User: The target is an RNA polymerase sigma factor, or one domain of it, and the binder is a nanobody. What is the site like?
Target sequence: MGASTNKPDQHLRYEAQYKLDGPDGVKALLADYTTLRQRRFLGDMAACDILIDLERAIELAALTGKQYKALRLVYFDDLSQTQAGASLGVRQDVVAQHIAVAVNKIADIYYYWASHGEGYGYTKGAI
Starting nanobody: QVQLQESGGGLVQAGGSLRLSCTTSGRTDDIYAVSWFRQAPGEEREFVGAIHWFGGNTKYADSVKGRFTISRDNAKNTFYLQMNSLKTEDTAVYYCAADKHIGSLRRREFYDYWGQGTQVTVSS

Structure prediction before any mutation:
Amino acid sequence: MGASTNKPDQHLRYEAQYKLDGPDGVKALLADYTTLRQRRFLGDMAACDILIDLERAIELAALTGKQYKALRLVYFDDLSQTQAGASLGVRQDVVAQHIAVAVNKIADIYYYWASHGEGYGYTKGAI
Amino acid sequence: QVQLQESGGGLVQAGGSLRLSCTTSGRTDDIYAVSWFRQAPGEEREFVGAIHWFGGNTKYADSVKGRFTISRDNAKNTFYLQMNSLKTEDTAVYYCAADKHIGSLRRREFYDYWGQGTQVTVSS
């Protein structure tokens, strides 16, 4: 067995059925951030695992400050892209560009993990 | 709104130890992580270490690993930075910081709330 790991489908690892091999799945995960934090606050260990992996993915994605701030304002602070633009002093289309790049960088990390049997796949069900 | 206040800084000889405190107040139930940063004159703030609010996992900069330990009391209002085997290079203003959102624990731009800082001076 090449990787010697059970490489579960990323959707099967998370109950929210995220498709983290591409940017749409990462957007879905980010959109659920507030709900995931509430589930973690209530003691849901699956939400804890998801958030730990997202923290690692954001760290490894090496986002620029502007990319992170755009992503944070829209997904974590629940601002519209227009409102985020006002906060950052840029147009909405610049916010959308920062987010698109940030999401793709994060998706590349999840794709790398899935392809190499690393990351969250080893933390719980994969052992 | 969380407020942070550092204390415990001072003058200490190389090889000595010092414990810093970070007292948190205000709303703390939505904090993701608390960390320590430090800034020497003319330099940018650099990461020292962090502790997750939930689970209490810690991370440290390579330059302090094995010498510094972050902990918290059971009331979860105060976080500590225990600094052992201090070196003159550890001389800096030490800041505690808190972040409400997931992000990299190591990057200062990811932290929303900062204390005023406490001076640590390590003499040779």

Expert: It is mostly helical, with acidic E55 and E59, basic R37, R40 and R72, and aromatic Y33, Y68 and F76. Numbering is sequential along each chain, with no antibody scheme. All structures and outcomes here are computed predictions, not measurements.

User: Where does L105I stand relative to the starting design?

Expert: Behind it in predicted binding. The binder's L105, in CDR3, rests against target E55, while the mutant cannot be placed reliably. Isoleucine branches closer to the backbone, which may suit this loop poorly.

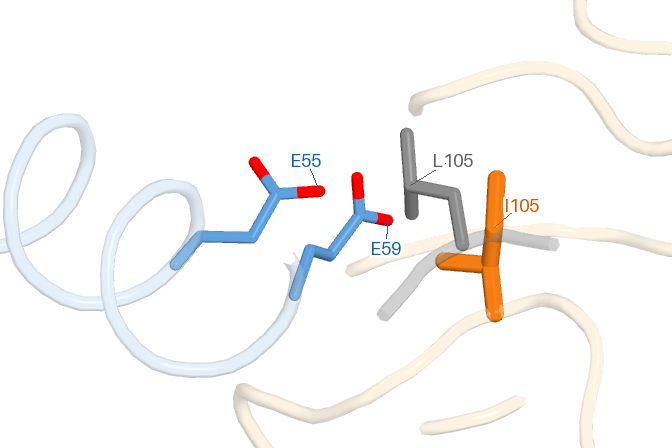
L105I near target E55 and E59, with the old side chain gray, the new one orange and target residues blue. Each close-up shows one of several predicted models, with close polar atoms joined by dashes; only those that persist from model to model count as bonds in the text.

User: Does L105K weaken or strengthen predicted binding?

Expert: It weakens it. Lysine might seem a natural partner for target E55, yet no dependable arrangement emerges. Together, these mutants suggest that leucine's shape matters here.

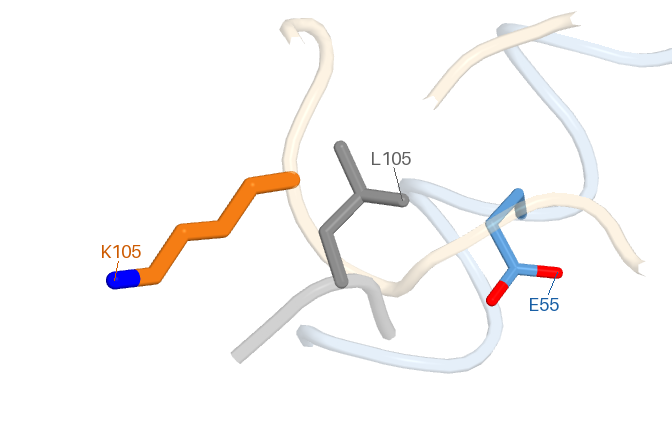
L105K beside target E55.

User: What do F54N and H101W do together?

Expert: They impair modelled binding. The binder's F54, in CDR2, lies against target R40 and F41, while its H101, in CDR3, touches target R72 and F76 and hydrogen-bonds to D77. The mutant's placement is uncertain, and either substitution could be responsible.

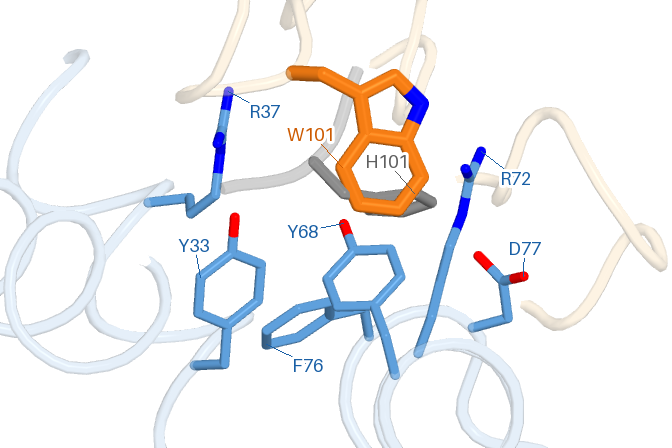
H101W among target residues including R72, F76 and D77.

User: Does S104R cost us anything?

Expert: Yes, predicted binding falls. The small CDR3 residue S104 sits against target E59. Arginine could in principle pair with that acid, but the model finds no convincing fit, perhaps for lack of room.

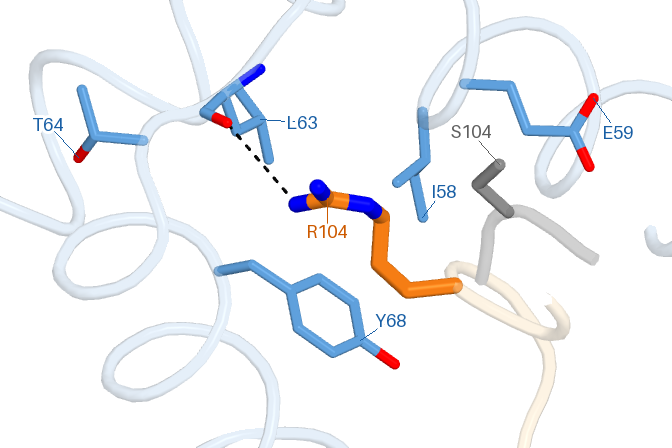
S104R with target I58, E59, L63, T64 and Y68.

User: How does D30I compare with the starting design?

Expert: About level in the predictions, so the start remains the current lead. This CDR1 position hydrogen-bonds to target R37 through its backbone, both before and after, which probably explains the tolerance.

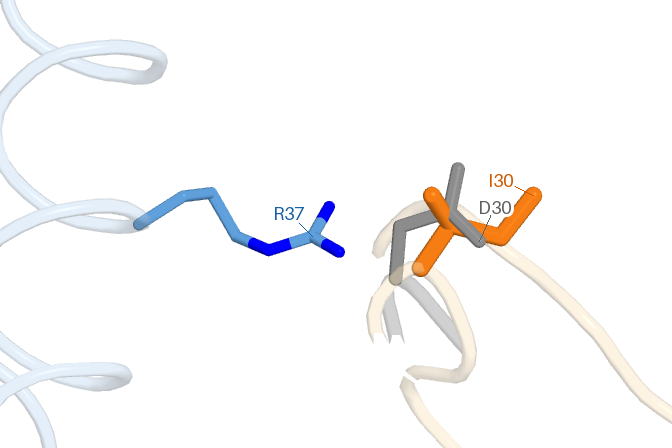
D30I beside target R37.

User: Is H101F expected to weaken or strengthen binding?

Expert: To strengthen it greatly, and this mutant becomes the current lead. Phenylalanine gives up histidine's hydrogen bond to target D77, keeps R72 and F76, and adds Y33, Y68 and L71, with a backbone hydrogen bond to Y68. A nonpolar ring seems better suited to this largely aromatic pocket.

Neighbors adjust too. Binder D30 gains contact with target F76, and binder D99 hydrogen-bonds to target Y68. The binder's Y32, K100 and I102 lose contacts with target R40, R37 and F76, respectively.

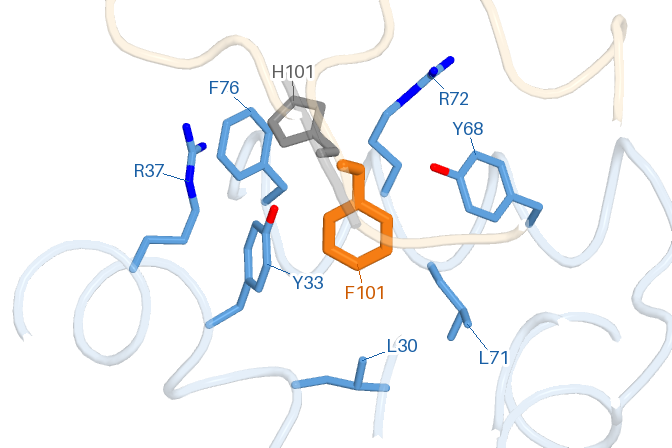
H101F among target residues including Y33, Y68, L71, R72 and F76.

User: What does F110V do to the current lead?

Expert: It severely impairs predicted binding. F110, in CDR3, leans on target Y68, and with valine the complex is poorly defined. The smaller side chain probably cannot replace that contact between rings.

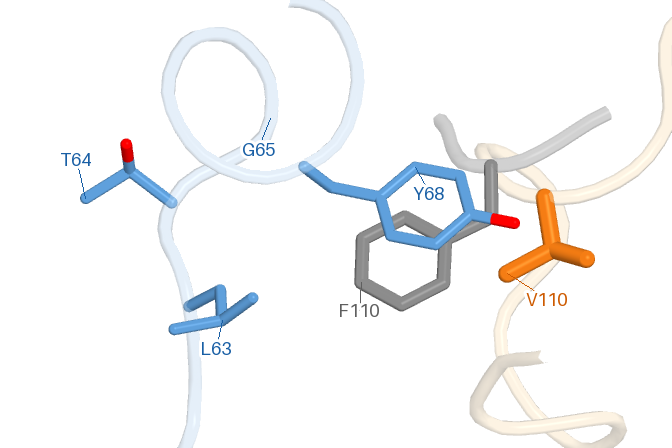
F110V with target L63, T64, G65 and Y68.

User: Is there any cost to I102L with F110D?

Expert: Yes, a large predicted loss. I102, in CDR3, nestles among target Y33, L51, L54 and E55, its backbone hydrogen-bonding to Y33 and Y68. Leucine changes that shape, while aspartate puts a charge where binder F110 meets target Y68. The mutant has no trustworthy placement, and the effects cannot be separated.

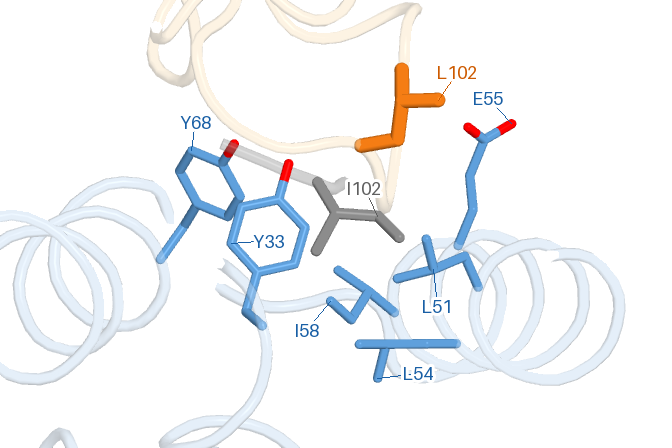
I102L laid onto the current lead's pose, with target Y33, L51, L54, E55, I58 and Y68.

User: Where does K59Y with F110D stand?

Expert: Far behind the current lead in modelled binding. The binder's K59, in CDR2, forms salt bridges with target E55 and E59, which tyrosine cannot do, and the ring facing target Y68 is again removed. Either loss could matter, and the new contacts are unresolved.

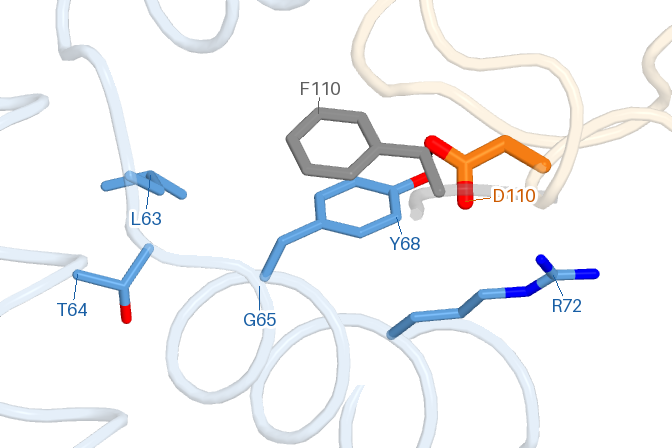
F110D with target L63, T64, G65, Y68 and R72.

User: Do F101W and S104Y together weaken or strengthen the interaction?

Expert: They are predicted to weaken it sharply. Both add bulk, at binder F101 in the aromatic pocket and at binder S104 against target E59. Crowding is plausible, though there is no reliable structure to confirm it.

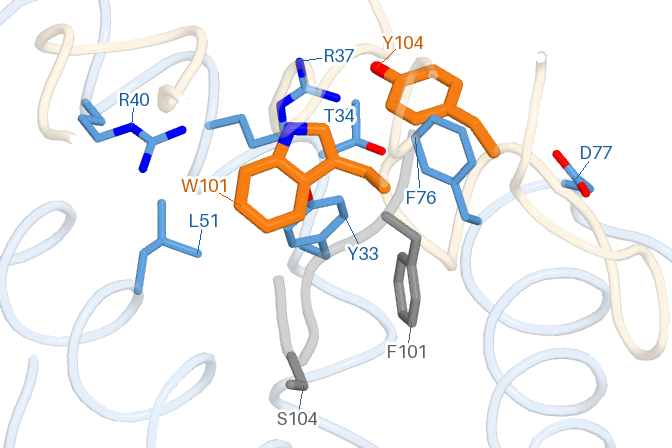
F101W and S104Y laid onto the current lead's pose, with target residues including Y33, R37, F76 and D77.

User: What is the effect of K100R with I102L?

Expert: Computed binding is badly impaired. In CDR3, K100 lies against target F76, and I102 against the patch around target L51 and L54. Both substitutions are conservative, yet the nanobody no longer settles into a clear position. I102L appears in another unfavorable pair, but is not isolated in either.

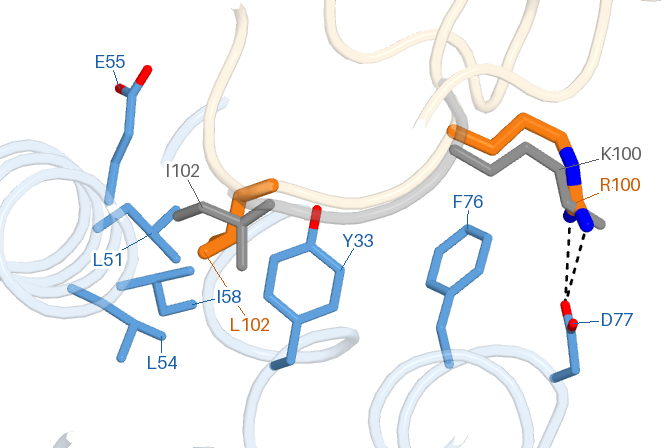
K100R and I102L with target residues including Y33, L51, L54 and F76.

User: Does F101W alone cost anything?

Expert: Yes, much of the predicted binding is lost. Tryptophan still meets target Y33, Y68, R72 and F76 and keeps the backbone hydrogen bond to Y68, but it loses L71 and the nanobody shifts. The pocket appears to fit phenylalanine better than the larger ring.

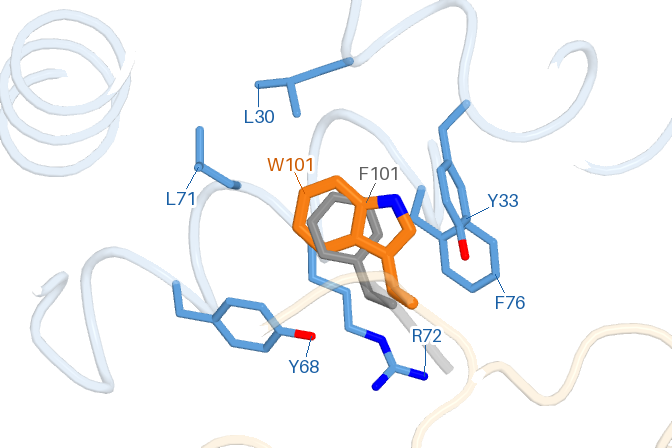
F101W among target L30, Y33, Y68, L71, R72 and F76.

User: Where does D99I with D112P stand against the current lead?

Expert: Far ahead in predicted binding, so both substitutions join H101F in the current lead. In CDR3, D99 hydrogen-bonds to target Y68, and both aspartates form salt bridges with target R72. Afterward, I99 only grazes Y68, and P112 only grazes R72.

The contacts do not explain the gain. Removing charges that are costly to bury, or stiffening the loop with proline, might help, but neither substitution can be credited alone.

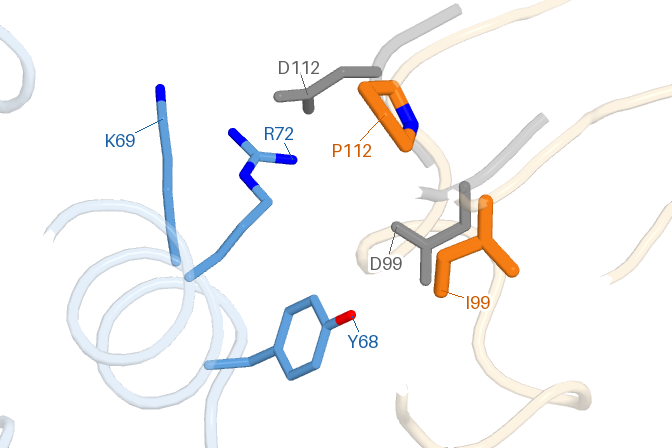
D99I and D112P with target Y68, K69 and R72.

User: Does K59Y with R107S weaken or strengthen modelled binding?

Expert: It weakens it greatly. Binder K59's salt bridges to target E55 and E59 disappear, as does the hydrogen bond from R107, in CDR3, to the backbone of target L63. Neither replacement holds a consistent contact.

Binder F101 also loses its packing against target Y68 and L71, and binder K100 leaves target F76. New contacts, from binder I102 to target F76 and binder E109 to target G65, apparently do not compensate.

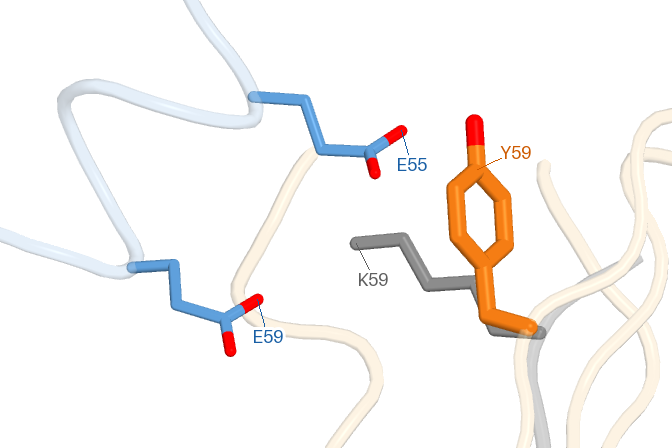
K59Y beside target E55 and E59.

User: What do I99E and K100P do?

Expert: They strongly impair predicted binding, leaving the mutant's position uncertain. Glutamate returns a charge to where binder I99 brushes target Y68. Proline removes the lysine lying against target F76 and restricts the backbone beside binder F101. Either could unsettle CDR3.

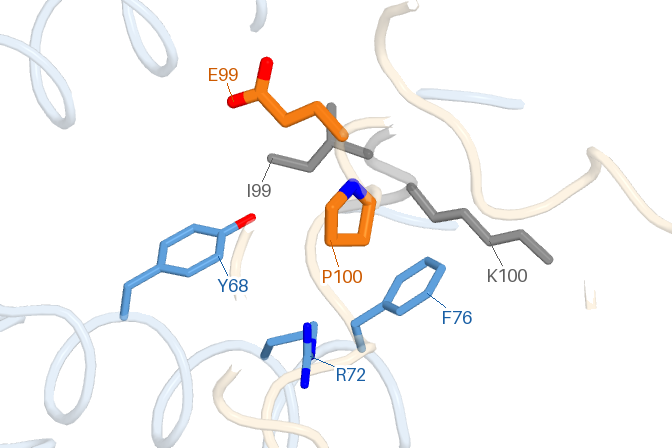
I99E and K100P laid onto the current lead's pose, with target Y68, R72 and F76.

User: Which design ranks best overall?

Expert: The one carrying D99I, H101F and D112P. It is predicted to bind far better than the start, with a confidently modelled interface.
Its sequence: QVQLQESGGGLVQAGGSLRLSCTTSGRTDDIYAVSWFRQAPGEEREFVGAIHWFGGNTKYADSVKGRFTISRDNAKNTFYLQMNSLKTEDTAVYYCAAIKFIGSLRRREFYPYWGQGTQVTVSS

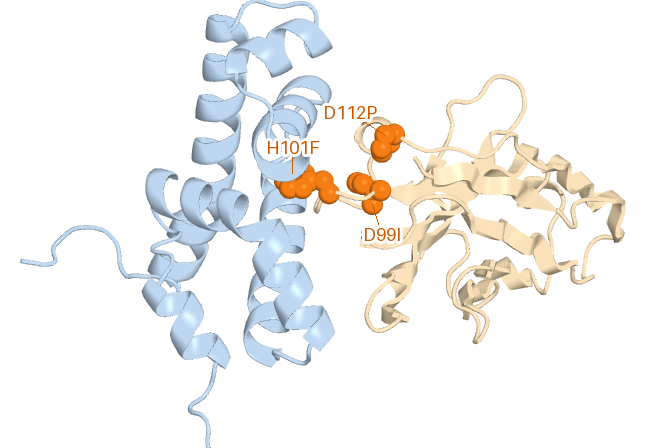
The whole final complex, with the target pale blue, the binder pale orange and side chains that differ from the start as orange spheres.

User: What does this target want from a binder?

Expert: The predictions favor a hydrophobic center in CDR3: phenylalanine at 101 for the pocket of target Y33, Y68, L71, R72 and F76, isoleucine at 102 against target L51, L54 and I58, and phenylalanine at 110 against target Y68. They also favor isoleucine at 99 and proline at 112, as a pair, over aspartates.

Around that center, the best model meets target E55 and E59 with the binder's basic K59 and R106, and E55 also with hydrogen bonds from binder Y32 and H52. Binder F54 covers target R40 and F41, and binder R107 reaches the backbone of target L63. Binder position 30 hydrogen-bonds through its backbone and tolerates isoleucine in the starting design.

The predictions argue against histidine or tryptophan at 101, valine at 110, arginine at 104, and isoleucine or lysine at 105, so a nearby acid is not reason enough to add a positive charge. They also favor keeping binder F54, K59, K100, I102 and R107, though that evidence comes only from paired substitutions.